Designing an antibody against a Pseudomonas DUF1652 domain-containing protein

This site poses a mixed chemical problem. Its helices and strands place acidic and basic side chains beside hydrophobic ones, so an antibody must cover greasy surface without burying unpartnered charges.

The target, a Pseudomonas DUF1652 domain-containing protein: MISLLELRHIIETAFLPTQCVCTIDADNRLMVQLINPVTQVEELTVAGIDPVDLSSSRAIAKFVVEIKEEARLRRDASVRSYRRG

The starting antibody Fv: VH: QVQLVQSGAEVKKPGASVKVSCKASGYTFSNSYVNWMRQAPGQGLEWMGWIKEDNGETTYADKFQGRVTFTLDTSISTAYMELSRLRSDDTAVYYCARQSRIFSDLAYWGQGTLVTVSS VL: DVVMTQSPLSLPVTLGQPASISCRSSQSLVDSEGVSYLHWYLQKPGQSPQLLIYLASKRQSGVPDRFSGSGSGTDFTLKISRVEAEDVGVYYCMQSKQYPLTFGQGTKLEIK

Predicted structure:
Amino acid sequence: MISLLELRHIIETAFLPTQCVCTIDADNRLMVQLINPVTQVEELTVAGIDPVDLSSSRAIAKFVVEIKEEARLRRDASVRSYRRG
Amino acid sequence: QVQLVQSGAEVKKPGASVKVSCKASGYTFSNSYVNWMRQAPGQGLEWMGWIKEDNGETTYADKFQGRVTFTLDTSISTAYMELSRLRSDDTAVYYCARQSRIFSDLAYWGQGTLVTVSS
Amino acid sequence: DVVMTQSPLSLPVTLGQPASISCRSSQSLVDSEGVSYLHWYLQKPGQSPQLLIYLASKRQSGVPDRFSGSGSGTDFTLKISRVEAEDVGVYYCMQSKQYPLTFGQGTKLEIK
């Protein structure tokens, strides 16, 4: 079994070139933050991730794809204007 | 651009069934949940349940258990809601919405489908 | 089921003035990480609901910064710093901490 610190590093690397900060909380759960490289503003934060759910390279890859897709969908929603329509 | 496009309005008699479609585009139809809500005229929003896009797993609100069925056609990125044994208090606008698997919010909604049940 | 209670249910506001809507849940919506599963929607006349605020305080992209959300646990507030004509409609809070998903009764905001 890889350590939580090793898992954290694997996750951060798997998001590249997207900047990701992965942290471990007091309950040994992961938090993933995706950072916009231009603005340095957090685009997406996901907390409470159970490391058991990320126990294989396939599970990690799937998780990374899902998070990246959600970040893209949130950016696309922001282009849709609240403005009068 | 994310869109959920629903089928058109329906007029039904009591005792009939209705099937509403919800076609998704602009995202990968496998990593979220399609939720169904309804809104009776002049009333608030009521959750009916969801279907998981990747495997068709469903959860139904207790009120609708036994009368509602959610299905998918993943080849055309479409979810369906079928409500049976209709009665007049089923008259409502029915909505589909994409639920984020990560945040559980409903950021994208269909335009709504009016179902009118009258004798 | 988690009961969501909004107040006020009717909110007439003068253009340019602030508005505040309260939402209270019958059970805590916060998880062990401090995340509150409370979301705010606006349903403009004749439209489907649109997301304004997710996770109590995060403004959906494209939503004007005059909208803000606050609160944690059971007591939540949506604020509009300066109401504009386009803000007219019915505001709903929704909880996603547990199923069934439940909505508040709605708050109808209108210009007086």

All structures and binding changes here are computed predictions, not laboratory observations. Numbering runs sequentially along each chain, and each design is made from and compared with the baseline, the best design so far.

1. Q: Is heavy-chain N31H + light-chain S61R predicted to strengthen or weaken binding? N31 grazes target E66 and E69; S61 rests against target S78. A: Neither; predicted binding stays about the same, and the baseline stands. H31 meets target V65 and E66, while R61 makes only glancing contact. A new salt bridge from heavy-chain D54 to target K62 may offset a hydrogen bond lost elsewhere.

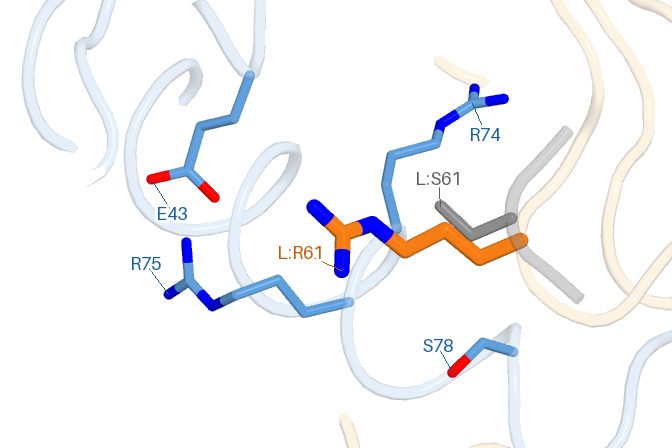
Light-chain S61R, with the old side chain gray, the new one orange, and target E43, R74, R75 and S78 blue. Throughout, dashed lines are the polar contacts of just the one model drawn; only those that persist from model to model count as bonds in the text.

2. Q: Should light-chain E33Y + S61F be carried forward? E33 contacts target G48, near the like charges of D25 and D27; S61 touches target S78. A: Optional; predicted binding seems unaffected, so the baseline stays. Y33 covers target D25, R29 and G48, and F61 reaches target E43, R74 and R75. Heavy-chain T28 loses its hydrogen bonds to target E69, perhaps cancelling any benefit.

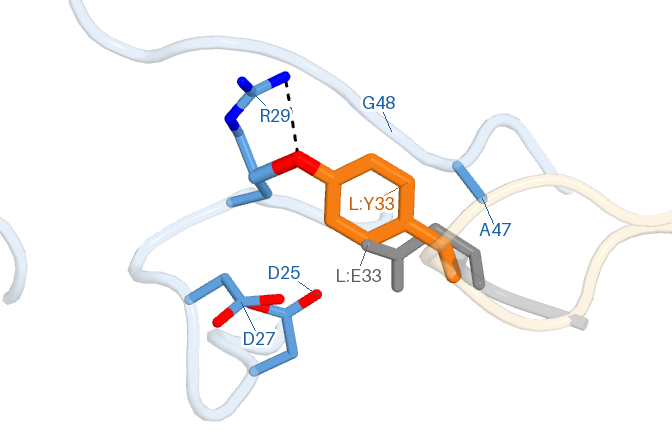
Light-chain E33Y beside target D25, D27, R29 and G48.

3. Q: Does heavy-chain T28K + light-chain E33H leave binding better or worse? T28 hydrogen-bonds to target E69; E33 faces the target's aspartates. A: Neither; modelled binding looks about equal, and neither edit is kept. K28 only brushes target E69, and H33 lies against target R29 and G48. Reduced repulsion may balance lost hydrogen bonds.

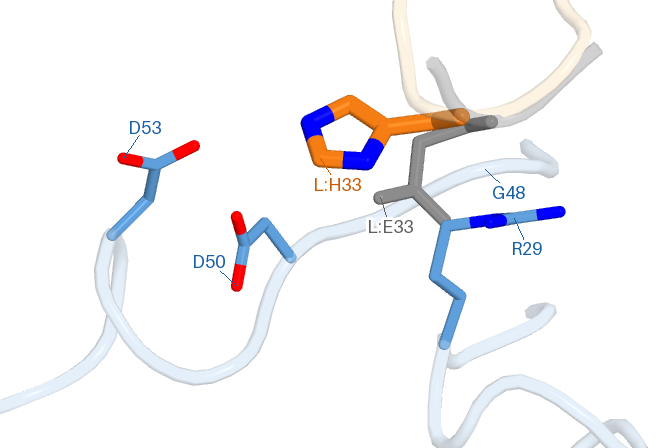
Light-chain E33H near target R29 and G48, with the old binder overlaid on the new pose.

4. Q: Would heavy-chain R101Y + light-chain Y54L be a gain or a loss? R101 forms a salt bridge with target E66; Y54 grazes target R74. A: A predicted loss, so both are dropped. No reliable pose emerges. Tyrosine cannot supply arginine's charge, but either edit could be responsible.

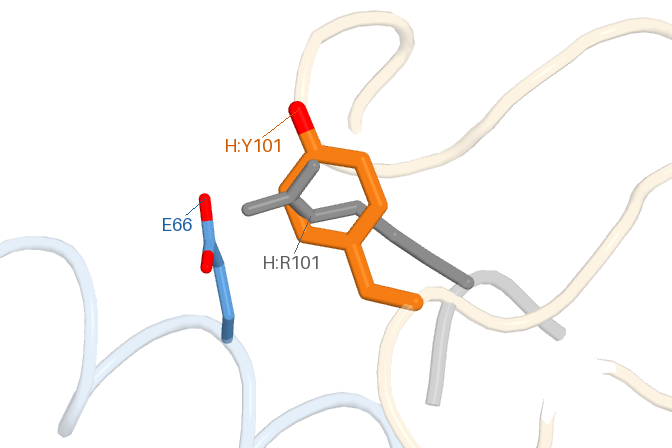
Heavy-chain R101Y with target E66.

5. Q: What does heavy-chain N31D + R101Q do to affinity? N31 skims target E66 and E69; R101 pairs with E66. A: It lowers predicted affinity, and the baseline holds. The pose is uncertain, but making the binder more negative beside these glutamates is plausibly unfavorable.

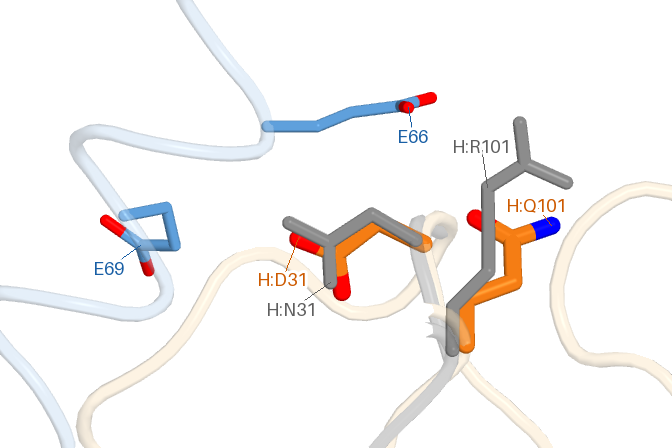
Heavy-chain N31D + R101Q with target E66 and E69.

6. Q: Is heavy-chain F103V + Y108F expected to strengthen or weaken binding? F103 presses against target L44, T45, V46, E70 and R74; Y108 hydrogen-bonds to the target backbone at L73 and A77. A: It is predicted to strengthen binding greatly, and becomes the baseline. V103 makes only light contact, while F108 lies across target L73, R74 and A77. Light-chain Y54 gains a hydrogen bond to the target T45 backbone, and light-chain V35 reaches target A47. Less bulk may let the light chain settle against this strand, though neither edit is tested alone.

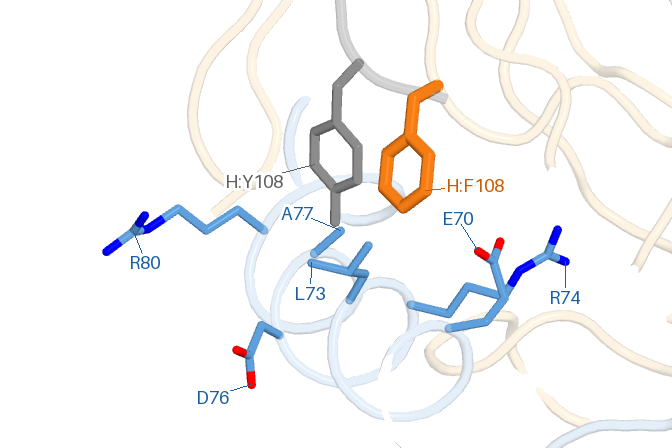
Heavy-chain Y108F beside target L73, R74 and A77.

7. Q: Should light-chain Y54L + K58D be adopted? Y54 contacts target L44 and bonds to the T45 backbone; K58 forms a salt bridge with target E42. A: No; it seems to undermine predicted binding. Both new residues make only faint contact. Leucine lacks the hydroxyl and aspartate reverses the charge, which likely explains the loss.

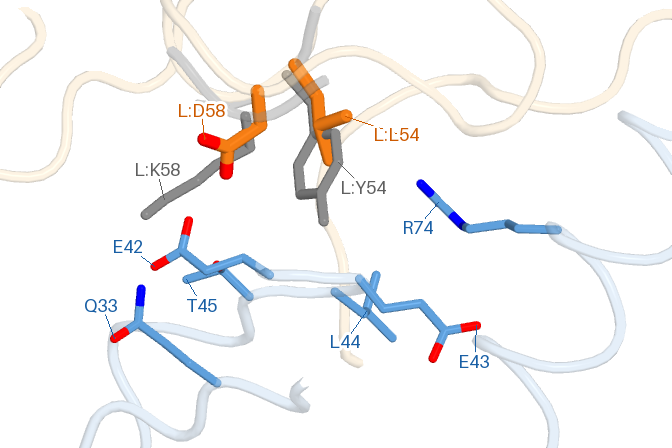
Light-chain Y54L + K58D near target E42, L44 and T45.

8. Q: Does heavy-chain G26N + I102P bind better or worse than the baseline? G26 skims target R72 and L73; I102 nestles against target V46, I67 and E70. A: Far worse, by prediction, and it is discarded. No dependable pose shows why. Proline may distort the loop and sacrifice hydrophobic contact, or the glycine's flexibility may matter.

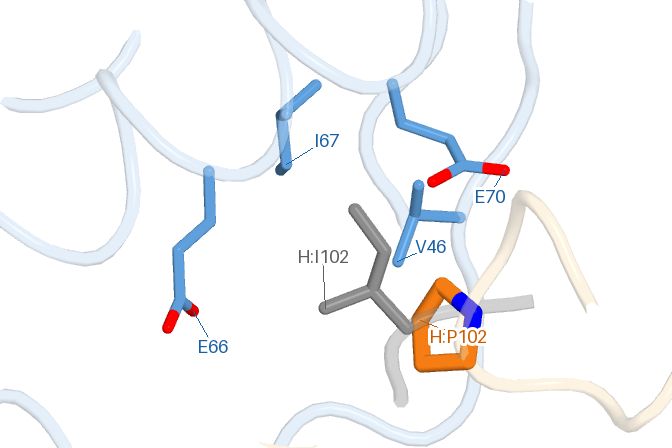
Heavy-chain I102P, overlaid on the earlier pose, with target V46, I67 and E70.

9. Q: Would heavy-chain Y27G + F108L be a gain or a loss? Both rings touch target L73, and F108 also covers target R74 and A77. A: A computed loss; the baseline remains. G27 has no lasting contact and L108 only grazes target A77, so uncovering L73 is a likely cost.

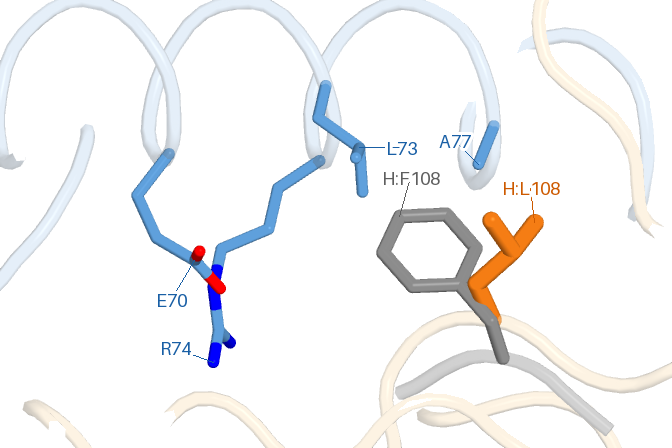
Heavy-chain F108L with target L73, R74 and A77.

10. Q: What does light-chain Y37N + S61M do to affinity? Y37 brushes target A47 and G48; S61 hydrogen-bonds to target S78. A: It raises predicted affinity, and both edits join the baseline. N37 makes no stable contact, while M61 lies along target E43, R74 and R75. Flexible methionine may suit their hydrocarbon stems. However, phenylalanine reaches the same residues in design 2 without a gain, so Y37N may contribute.

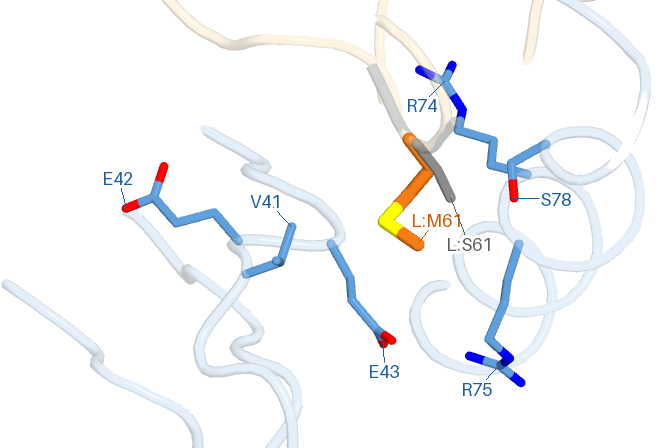
Light-chain S61M among target E43, R74, R75 and S78.

11. Q: Is heavy-chain F108S + light-chain S32H predicted to strengthen or weaken binding? F108 covers target L73, R74 and A77; S32 scarcely reaches target D27. A: Neither; predicted binding is similar, and the baseline is unchanged. S108 loses contact, and heavy-chain R101 loses its bridge to target E66. H32 may compensate by meeting target A47 and bonding to the G48 backbone.

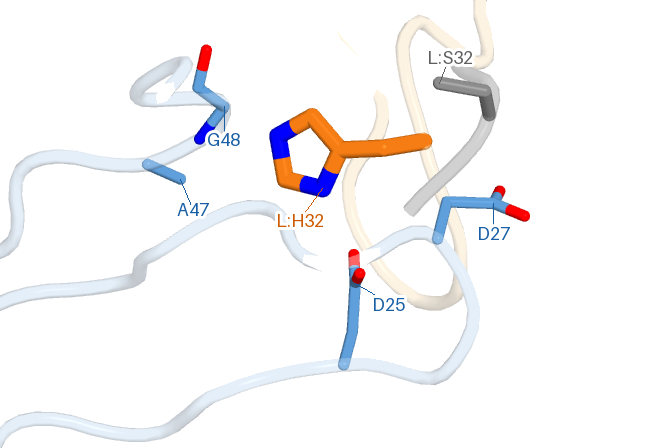
Light-chain S32H near target D27, A47 and G48.

12. Q: Should heavy-chain V103Q + light-chain E33Q be carried forward? V103 lightly touches target L44, T45, V46 and R74; E33 rests on target R29 and G48. A: Yes; it seems to boost predicted binding and becomes the baseline. Q103 hydrogen-bonds to the target T45 backbone, while Q33 keeps its predecessor's contacts. The added bond, the removal of charge near the target's aspartates, or both may help.

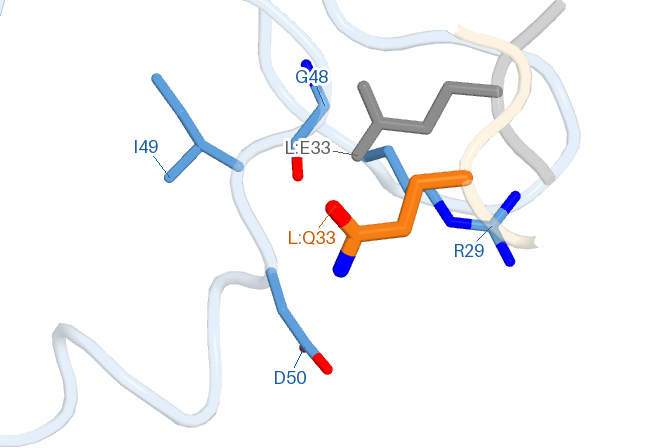
Light-chain E33Q near target R29 and G48, with the old binder overlaid on the new pose.

13. Q: Does light-chain Y54L + M61N leave binding better or worse? Y54 bonds to the target T45 backbone; M61 contacts target E43, A71, R74 and R75. A: Far worse in the prediction, so neither is kept. L54 only grazes target R74. N61 bonds to the target backbone at R75 and A77, apparently too little to replace the tyrosine's bond and the methionine's packing.

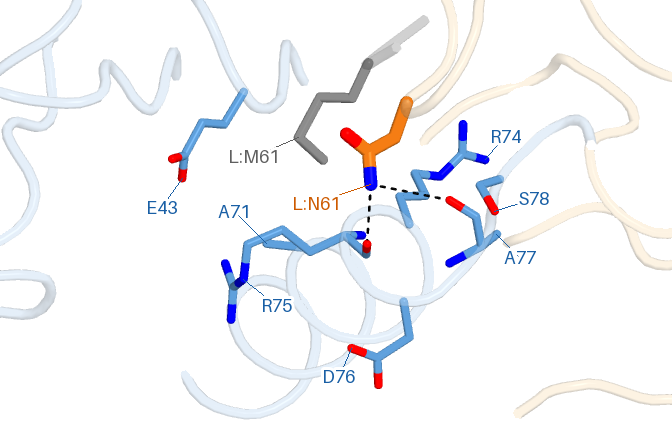
Light-chain M61N with target E43, A71, R74, R75 and A77.

14. Q: Would heavy-chain R98E + light-chain Y54L be a gain or a loss? R98 forms a salt bridge with target E70; Y54 holds target T45. A: A large predicted loss; the baseline stands. Both interactions disappear, probably accounting for the drop, and E98 may also repel the target glutamate.

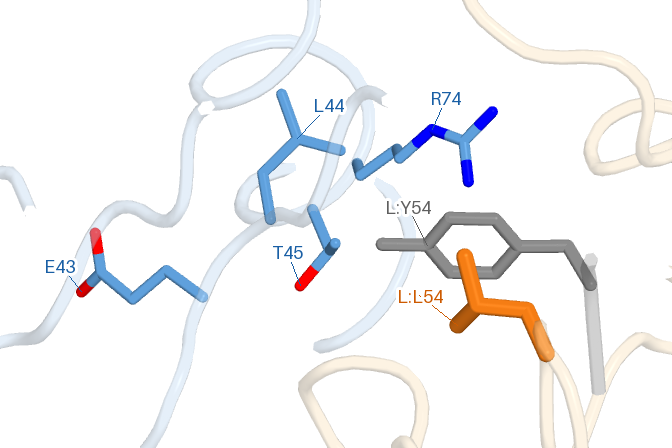
Light-chain Y54L beside target L44, T45 and R74.

15. Q: What does heavy-chain Y27T + R98K do to affinity? Y27 leans on target L73; R98 pairs with target E70. A: It lowers computed affinity and is set aside. T27 hardly reaches L73, and K98 loses the bridge despite keeping its charge. Arginine's reach and geometry may matter, as may the missing ring.

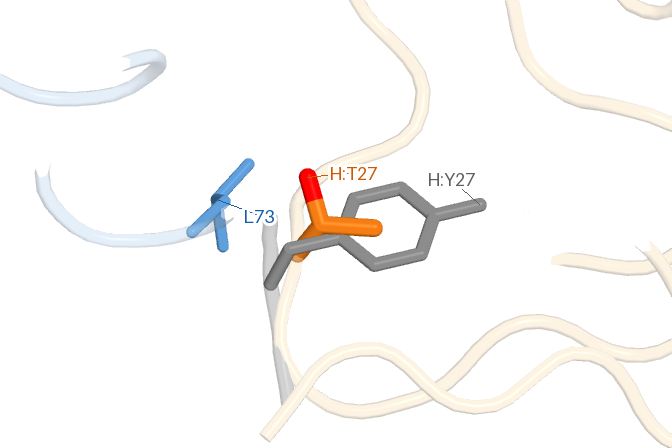
Heavy-chain Y27T with target L73.

16. Q: Is light-chain Y54S + L55I expected to strengthen or weaken binding? Y54 touches and hydrogen-bonds to target T45; L55 skims target T45 and A47. A: It is predicted to weaken binding, so the baseline stays. I55 keeps the same faint contacts while S54 holds none, suggesting that serine is too short to stand in for tyrosine.

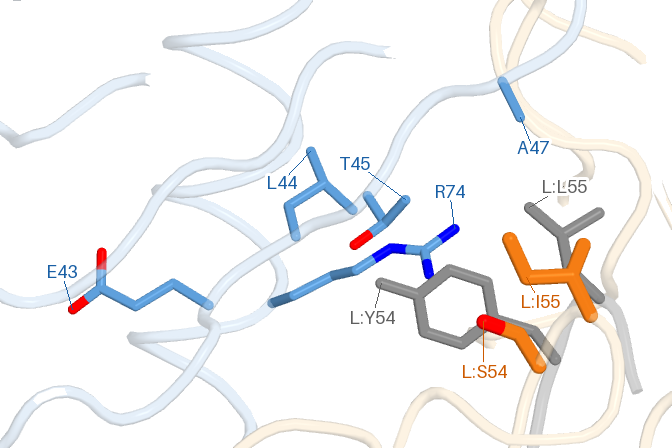
Light-chain Y54S + L55I near target T45 and A47.

17. Q: Should heavy-chain R98T + D105S be adopted? R98 and D105 form salt bridges with target E70 and R74, respectively. A: No; predicted binding falls sharply. T98 makes no lasting contact, and S105 offers target R74 only a hydrogen bond. Losing both charge pairs is the likely cause.

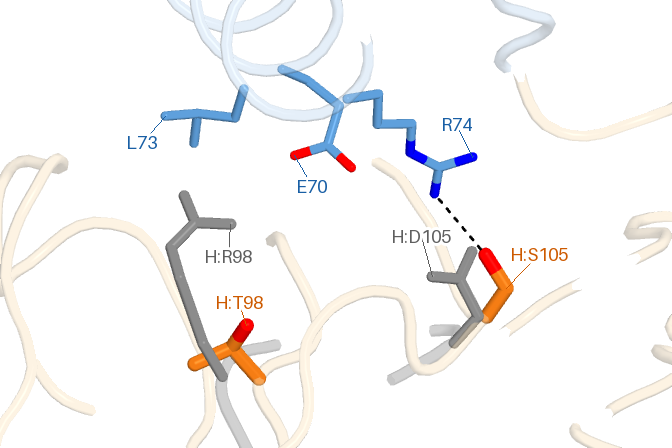
Heavy-chain R98T + D105S with target E70, L73 and R74.

The best overall is design 12, which carries heavy-chain F103Q + Y108F and light-chain E33Q + Y37N + S61M. It is predicted to bind far better than the start, with a confidently modelled interface.

Its sequence: VH: QVQLVQSGAEVKKPGASVKVSCKASGYTFSNSYVNWMRQAPGQGLEWMGWIKEDNGETTYADKFQGRVTFTLDTSISTAYMELSRLRSDDTAVYYCARQSRIQSDLAFWGQGTLVTVSS VL: DVVMTQSPLSLPVTLGQPASISCRSSQSLVDSQGVSNLHWYLQKPGQSPQLLIYLASKRQMGVPDRFSGSGSGTDFTLKISRVEAEDVGVYYCMQSKQYPLTFGQGTKLEIK

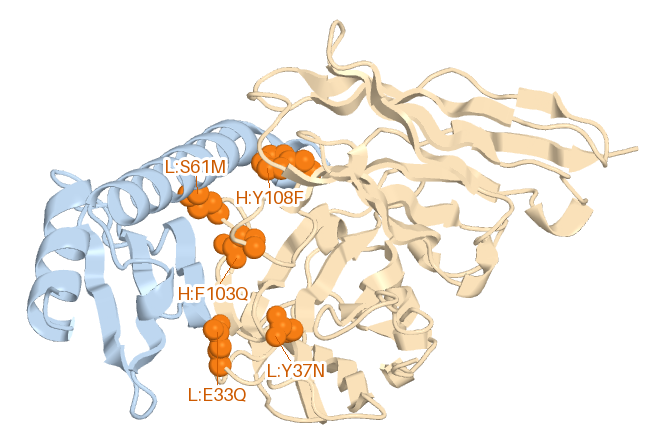
The whole final complex, with the target pale blue, the binder pale orange, and side chains that differ from the start as orange spheres.

Because the edits come in pairs, preferences at single positions are inferences. On the target helix, the predictions favor heavy-chain R98 and D105 opposite target E70 and R74. They also favor hydrophobic heavy-chain I102 against target V46 and I67, and rings at heavy-chain 27 and 108 over target L73, although serine at 108 is tolerated alongside light-chain S32H.

Along the strand, they favor heavy-chain Q103 and light-chain Y54 bonding to the target T45 backbone, with light-chain K58 opposite target E42. Neutral glutamine suits light-chain 33, and flexible methionine suits light-chain 61. Light-chain framework residues also surround target Y82, a contact that no edit tests directly.

The predictions argue against a bulky ring at heavy-chain 103, proline at heavy-chain 102, shorter side chains at light-chain 54, and replacing heavy-chain R98, even with lysine. Both designs that replace heavy-chain R101 also fare worse, although its salt bridge is absent from the final interface.